A single phenylalanine was the only aromatic residue in this largely helical site on a DoxX family membrane protein from Corynebacterium.

The target sequence was: MNFLTSAALRVIPGAFILNSGIGKIGMPADASKGIQDFAATGVPAVKEIPSDQFGTVLGWSETALGGALLAPFVPNAAAGAGLTAFSVGLLSLYFADDDNTEEDGIRPSEQGLSLAKDSFLLAIGLGLLVGGLFGGKKKNKKAKKAKKAKKNS

The starting binder, a 124-residue nanobody, was: QVQLQESGGGLVQAGGSLRLSCTTSGFTFSTGRSSWFRQAPGEEREFVGAINYKGTSTDYADSVKGRFTISRDNAKNTFYLQMNSLKTEDTAVYYCAKGDYKYYSYSSSFYQYWGQGTQVTVSS

Predicted starting complex, target first:
Amino acid sequence: MNFLTSAALRVIPGAFILNSGIGKIGMPADASKGIQDFAATGVPAVKEIPSDQFGTVLGWSETALGGALLAPFVPNAAAGAGLTAFSVGLLSLYFADDDNTEEDGIRPSEQGLSLAKDSFLLAIGLGLLVGGLFGGKKKNKKAKKAKKAKKNS
Amino acid sequence: QVQLQESGGGLVQAGGSLRLSCTTSGFTFSTGRSSWFRQAPGEEREFVGAINYKGTSTDYADSVKGRFTISRDNAKNTFYLQMNSLKTEDTAVYYCAKGDYKYYSYSSSFYQYWGQGTQVTVSS
Repeated sequence: MNFLTSAALRVIPGAFILNSGIGKIGMPADASKGIQDFAATGVPAVKEIPSDQFGTVLGWSETALGGALLAPFVPNAAAGAGLTAFSVGLLSLYFADDDNTEEDGIRPSEQGLSLAKDSFLLAIGLGLLVGGLFGGKKKNKKAKKAKKAKKNS
Repeated sequence: QVQLQESGGGLVQAGGSLRLSCTTSGFTFSTGRSSWFRQAPGEEREFVGAINYKGTSTDYADSVKGRFTISRDNAKNTFYLQMNSLKTEDTAVYYCAKGDYKYYSYSSSFYQYWGQGTQVTVSS
């Protein structure tokens, strides 16, 4: 995956997530509990974190992910894996409340539209992960070389 | 203009039942959770329970679980709190609230719209 393709996929989501993370660091205890209650609808394990600290823990996690996406020295596969994991978490919230979906349980309602758009982050994360894992392999050159050798012989 | 109005409060004997109603108006779309809170004199406002718009998900404070039931009638823009087996410690002003669609919480700070409250008094 070339540098321009990586930048096109990483810069905007990275900046968005970084800003979101910084905004959560040091949040008041009642707001932190509110976000924890919401997150727990999709990821019940978050209740193990003290409710007054959850917002800051989430904030640092998002800041680290956003920073990793913006840092060119972080491999595409690593950044993609992190973004994919984050996005799966967000989509679990989407599916946890059937007010977020129409009658088919998939198409977003008006309430669920914001969370449904997090599927774009999943697509970007998977693209970075797959591209980072397979993008440097010479399979196409090996296949082309074998085809040329057959033709020349 | 968004408004919530509670009704059905009053005086009831311990062990009795009471049904509160919250009529909503001015909402242009179905978003957020609808909740009941209560506040006894000298205490902080306490979460009682919540229901989602479709009525498929409810949650209750431990102190009322099994005794209180939340329901809704979306055709009437109304949601209800059925209070059974009432105790003197249930005496409070009861508020209905409607929250931001992004958050579900026991914290009152995440509810943008509030009613004026209705008094419930449980005598021994």

Nothing was measured in a lab: every structure and outcome was computed. Each candidate carried substitutions in the binder and was compared with the baseline, the best design up to that point. Residues were numbered sequentially along each chain, not by an antibody scheme.

With glycine 32 to alanine in CDR1 and phenylalanine 110 to tyrosine in CDR3, the first candidate was predicted to come out behind the starting design. Neither could be placed reliably on the target, so no contact explained the effect of the added methyl and hydroxyl groups.

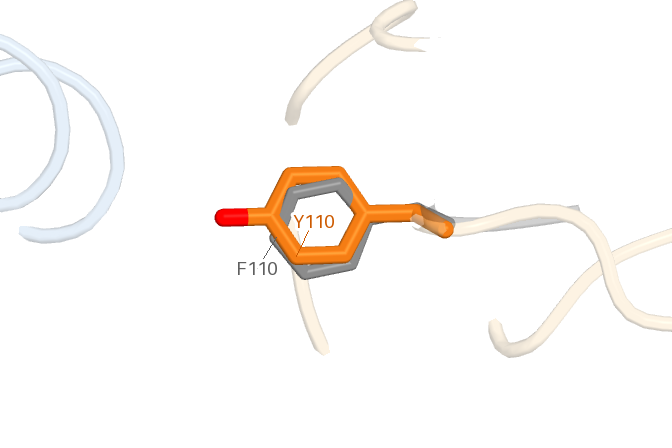
Phenylalanine 110 to tyrosine, old side chain gray and new orange, with no target residue (blue in other close-ups) near enough to draw. The close-ups each come from a single predicted structure, whose polar contacts are dashed; the description keeps to bonds found in a majority of the models.

Once lysine 102 to glutamate and tyrosine 104 to phenylalanine were introduced, the nanobody became a weaker predicted binder. The pair reversed a charge and removed a hydroxyl in CDR3, but the binding geometry was too uncertain to say which mattered.

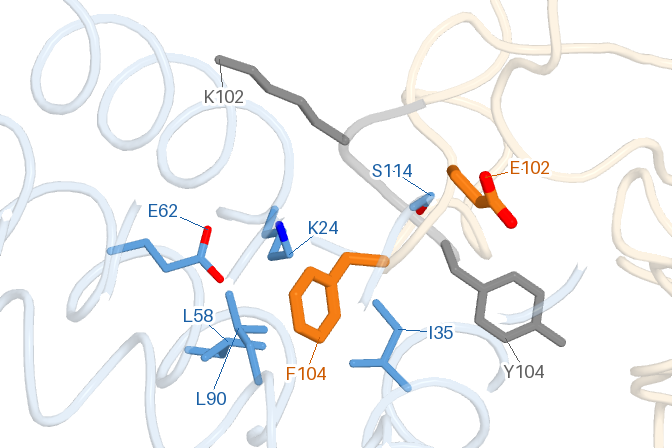
Lysine 102 to glutamate and tyrosine 104 to phenylalanine, with target residues including Lys24, Ile35 and Glu62.

The candidate with threonine 31 to tyrosine and arginine 33 to tyrosine, set against the baseline, was modelled as a weaker binder. CDR1 gained two bulky rings and lost a positive charge, with no dependable contacts to compare.

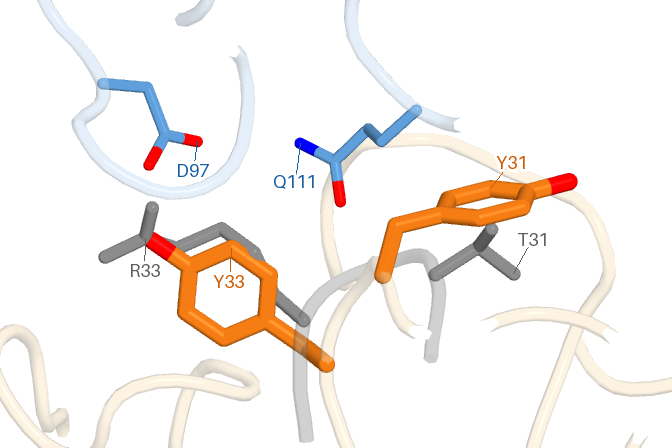
Threonine 31 and arginine 33 to tyrosine, with target Asp97 and Gln111.

When serine 109 to glutamine and phenylalanine 110 to tyrosine were applied in CDR3, binding was expected to weaken. Placement remained unsettled. Tyr110 had now appeared in two poorer candidates, though never alone.

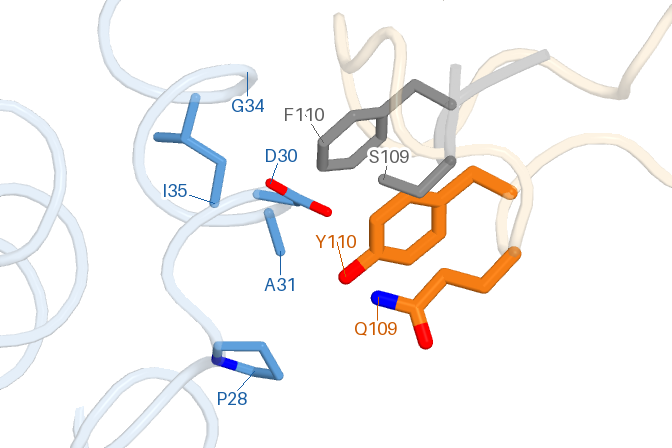
Serine 109 to glutamine and phenylalanine 110 to tyrosine, near target Asp30, Ala31, Gly34 and Ile35.

Tested together, threonine 31 to asparagine, lysine 102 to serine and serine 107 to leucine came out behind the baseline in the prediction. The changes spanned CDR1 and CDR3, and no trustworthy complex emerged to explain the loss.

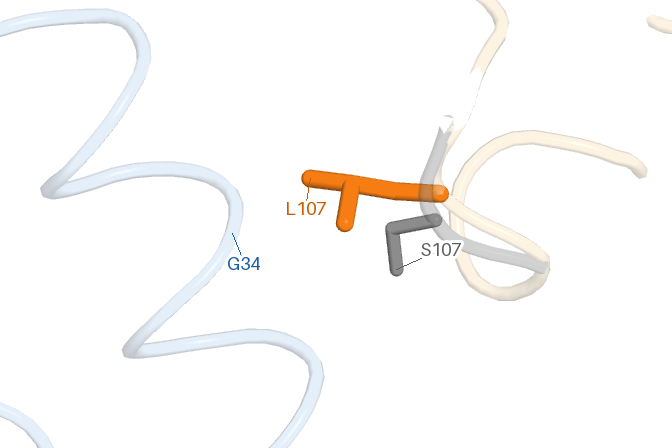
Serine 107 to leucine, with target Gly34.

Once tyrosine 106 to proline and serine 107 to leucine went in, computed binding became weaker. Proline restricts the backbone and lacks an amide hydrogen, while leucine has no hydroxyl. CDR3 thus lost hydrogen-bond donors, though without a settled orientation that was only a possible cause.

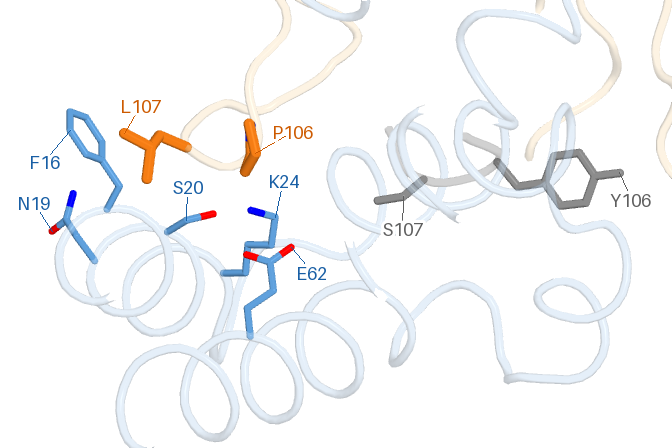
Tyrosine 106 to proline and serine 107 to leucine, with target Phe16, Asn19, Ser20, Lys24 and Glu62.

The candidate carrying serine 105 to asparagine and phenylalanine 110 to leucine was a weaker predicted binder than the baseline. CDR3 took on a larger polar group and gave up an aromatic ring, but their partners could not be assigned. The starting design remained the baseline.

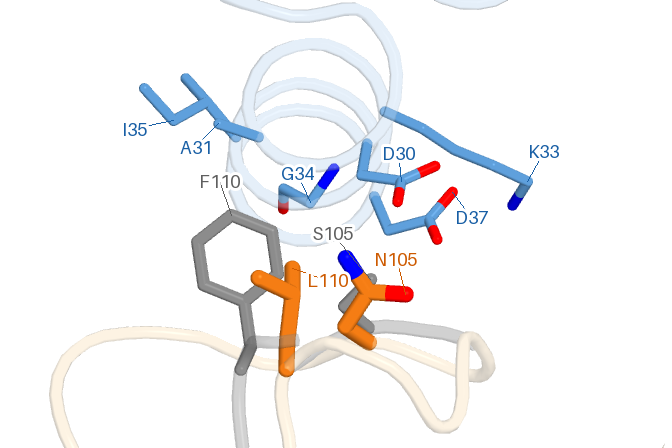
Serine 105 to asparagine and phenylalanine 110 to leucine, near target Gly34, Ile35 and Asp37.

When tyrosine 101 to threonine and tyrosine 106 to arginine were applied in CDR3, binding was predicted to strengthen greatly, and both entered the baseline. The nanobody now had a well-defined position. Its Arg106 lay against target Asp37 and hydrogen-bonded to it through the binder backbone, while its Thr101 made no consistent contact. A positive side chain plausibly suited this acidic helix, and a smaller residue at 101 may have let the loop settle, but neither change was tested alone.

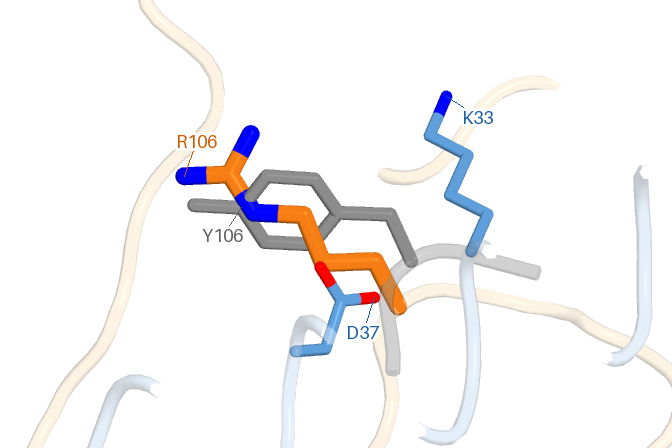
Tyrosine 106 to arginine, with target Lys33 and Asp37.

With asparagine 52 to glutamine and lysine 54 to tyrosine in CDR2, the next candidate was predicted to fall far behind the baseline. Binder Asn52 had hydrogen-bonded to target Asp97 and touched Asp99. Binder Lys54 had rested along target Asp98 and Asp99, bonding to the backbone of target Asp98 and Thr101. The candidate could no longer be placed reliably, suggesting that a longer amide, an uncharged ring or both fitted this acidic stretch poorly.

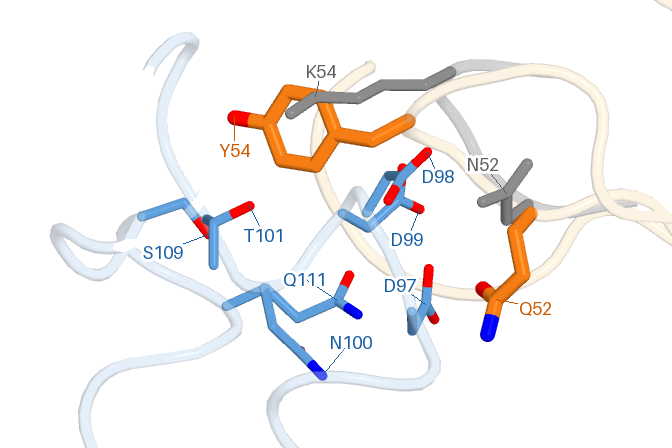
Asparagine 52 to glutamine and lysine 54 to tyrosine, near target Asp97, Asp98, Asp99 and Thr101.

Once arginine 33 to lysine and serine 105 to tyrosine were introduced, the nanobody became a much weaker modelled binder. In the baseline, CDR1 Arg33 formed a salt bridge with target Asp97, and CDR3 Ser105 sat against target Gly34 while hydrogen-bonding to Asp37. That defined arrangement disappeared. Lysine kept the charge but may have lacked arginine's reach, and tyrosine was probably too large to lie so close to the helix.

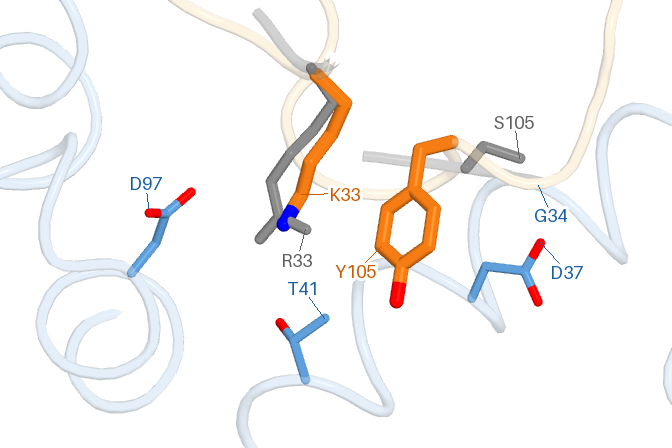
Arginine 33 to lysine and serine 105 to tyrosine, with target Gly34, Asp37, Thr41 and Asp97.

The candidate with tyrosine 103 to tryptophan and serine 107 to threonine, set against the baseline, was a stronger predicted binder and replaced it. Binder Trp103 met target Phe38, as the tyrosine had, while position 107 traded a hydrogen bond to target Asp30 for packing against it. The broader ring or the extra methyl may have improved the fit of CDR3, but their shares could not be separated.

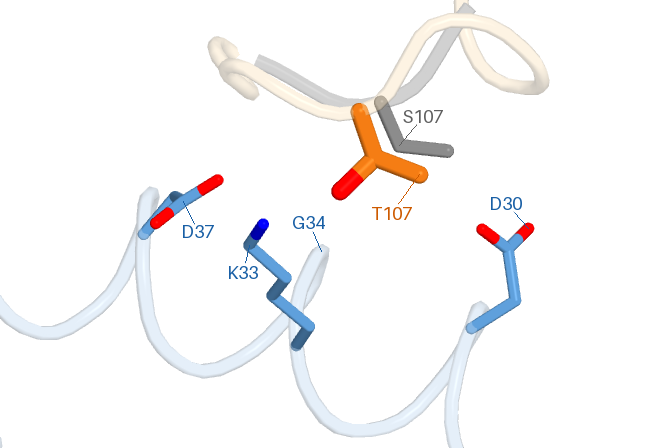
Serine 107 to threonine, with target Asp30, Lys33, Gly34 and Asp37.

When lysine 102 to leucine and arginine 106 to tyrosine were applied, binding was expected to weaken sharply. Binder Lys102 had leaned on target Gln111 and binder Arg106 on target Asp37, whereas the candidate found no convincing position. Removing two positive charges opposite an acidic surface was one plausible cause.

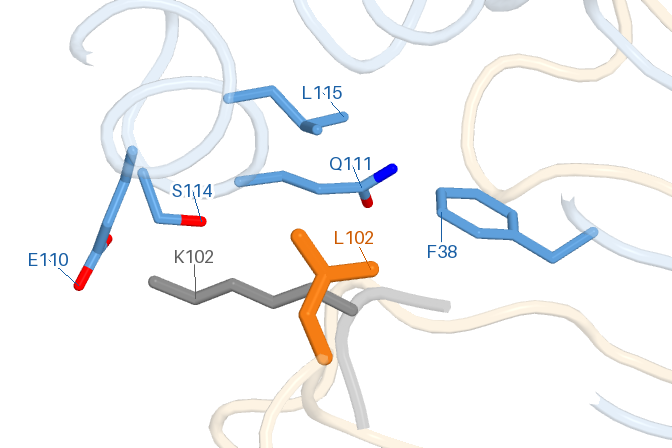
Lysine 102 to leucine, near target Phe38, Glu110, Gln111 and Leu115.

Tested as a pair, tryptophan 103 to tyrosine and arginine 106 to tyrosine came out far behind the baseline in the prediction. Binder Tyr103 still touched target Phe38, and binder Tyr106 kept both the packing and the backbone hydrogen bond with target Asp37. Elsewhere, binder Ser109 lost its hydrogen bond to target Asp30. These contacts hardly explained so large a drop, although the missing arginine charge may have contributed.

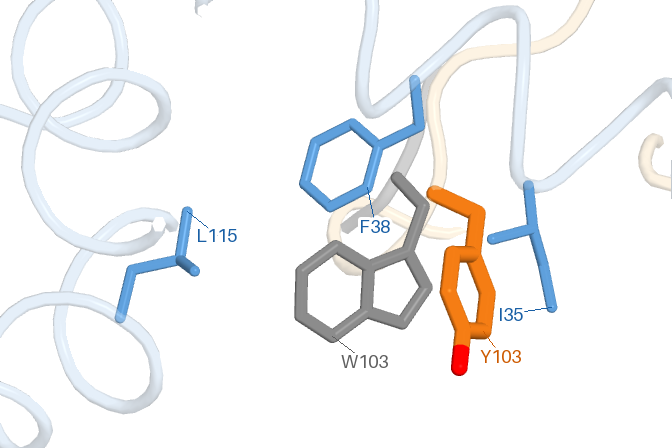
Tryptophan 103 to tyrosine, with target Ile35, Phe38 and Leu115.

Once threonine 56 to isoleucine and serine 109 to histidine went in, computed binding became far weaker. In CDR2, Ile56 merely touched target Asp98, to which threonine had hydrogen-bonded. In CDR3, His109 lost the serine's bond to target Asp30 and found no lasting partner. A new hydrogen bond from binder Asn52 to target Asp98 evidently did not compensate. Putting a hydrocarbon beside a carboxylate may have been part of the cost.

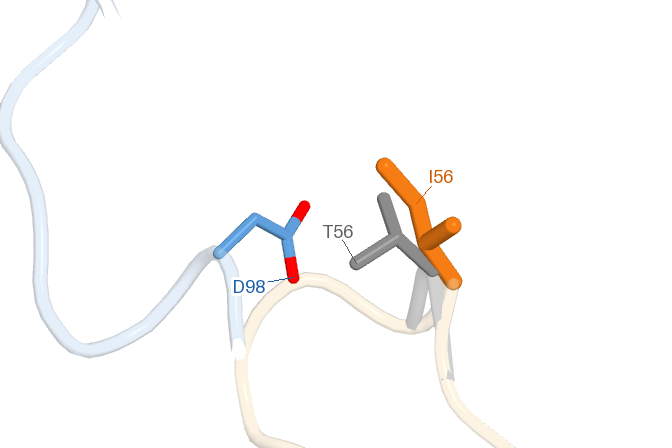
Threonine 56 to isoleucine, with target Asp98.

The candidate with lysine 102 to leucine and serine 109 to lysine was modelled as a much weaker binder than the baseline. Binder Leu102 preserved the contact with target Gln111, but binder Lys109 only grazed target Asp30 and Ala31 in place of the serine's hydrogen bond. Net charge was unchanged, which suggested that side-chain shape or the location of the charge mattered.

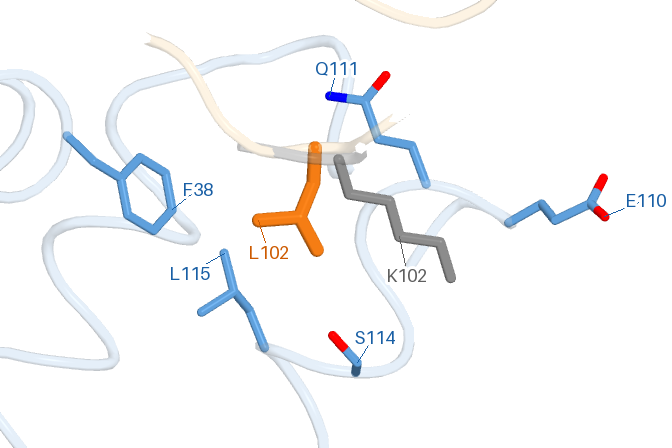
Lysine 102 to leucine, with target residues including Gln111, Ser114 and Leu115.

When lysine 102 to proline, tryptophan 103 to tyrosine and serine 109 to leucine were applied, binding was predicted to strengthen, and all three were carried forward. Binder Pro102 reached target Leu115 as well as Gln111, and binder Tyr103 stayed against target Phe38. Binder Leu109 exchanged the bond to target Asp30 for packing against Ala31, while binder Thr107 gained contact with target Lys33. Neither the tryptophan nor that hydrogen bond was therefore indispensable. Added nonpolar contact or a stiffer loop could have explained the gain, but no substitution was isolated.

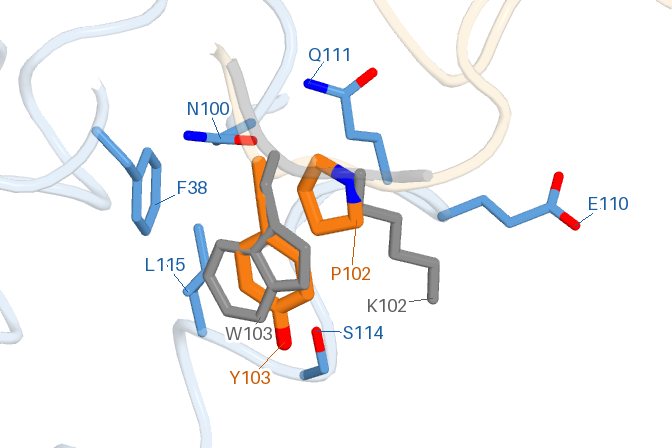
Lysine 102 to proline and tryptophan 103 to tyrosine, near target Phe38, Gln111 and Leu115.

With glycine 32 to tyrosine, proline 102 to serine and phenylalanine 110 to tyrosine, the candidate was predicted to land far behind the baseline. The backbone of binder Gly32 had hydrogen-bonded to target Gln111, which binder Pro102 also touched, and binder Phe110 had covered target Gly34 and Ile35. No reliable placement survived. Crowding at 32, a looser loop at 102 or a hydroxyl on a nonpolar patch at 110 could each have contributed.

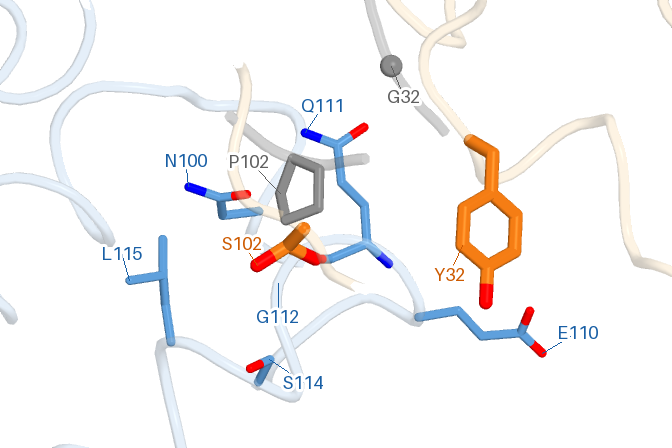
Glycine 32 to tyrosine and proline 102 to serine, near target Asn100, Gln111 and Leu115.

The best design overall was the candidate that introduced Pro102 and Leu109. It retained Thr101, Arg106 and Thr107, with position 103 back at its original tyrosine. It was predicted to bind far better than the start, through a confidently modelled interface.

Its sequence was: QVQLQESGGGLVQAGGSLRLSCTTSGFTFSTGRSSWFRQAPGEEREFVGAINYKGTSTDYADSVKGRFTISRDNAKNTFYLQMNSLKTEDTAVYYCAKGDTPYYSRTSLFYQYWGQGTQVTVSS

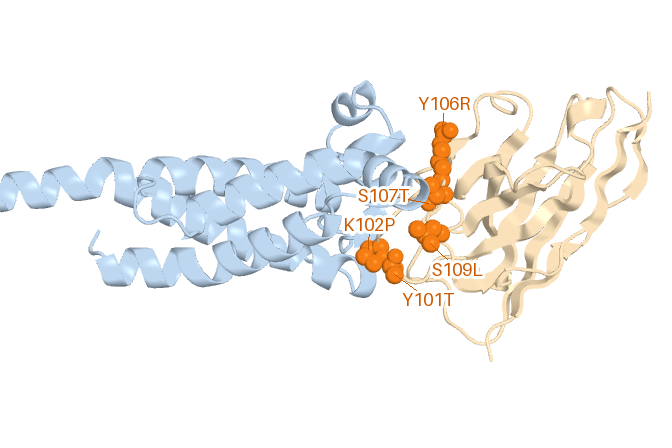
The whole final complex, target pale blue and binder pale orange, with side chains that differ from the start as orange spheres.

The predictions favored a binder that laid CDR3 along the target helix from Asp30 to Phe38. That meant an aromatic ring at 103 against target Phe38, a small hydroxyl residue at 105 and arginine at 106 beside target Asp37, and threonine at 107 against target Lys33 and Gly34. Nonpolar side chains completed the surface: proline at 102 by target Gln111 and Leu115, leucine at 109 on target Ala31, and phenylalanine at 110 over target Gly34 and Ile35. Facing target Asp97 to Asp99, they favored positive charges and hydrogen-bond donors, supplied by binder Arg33, Asn52, Lys54 and Thr56.

They disfavored candidates with bulk at binder positions 32 or 105, tyrosine at 106 or 110, leucine at 102, histidine or lysine at 109, or replacements among the residues facing those three aspartates. Because every substitution came with others, these preferences remained inferences from combinations.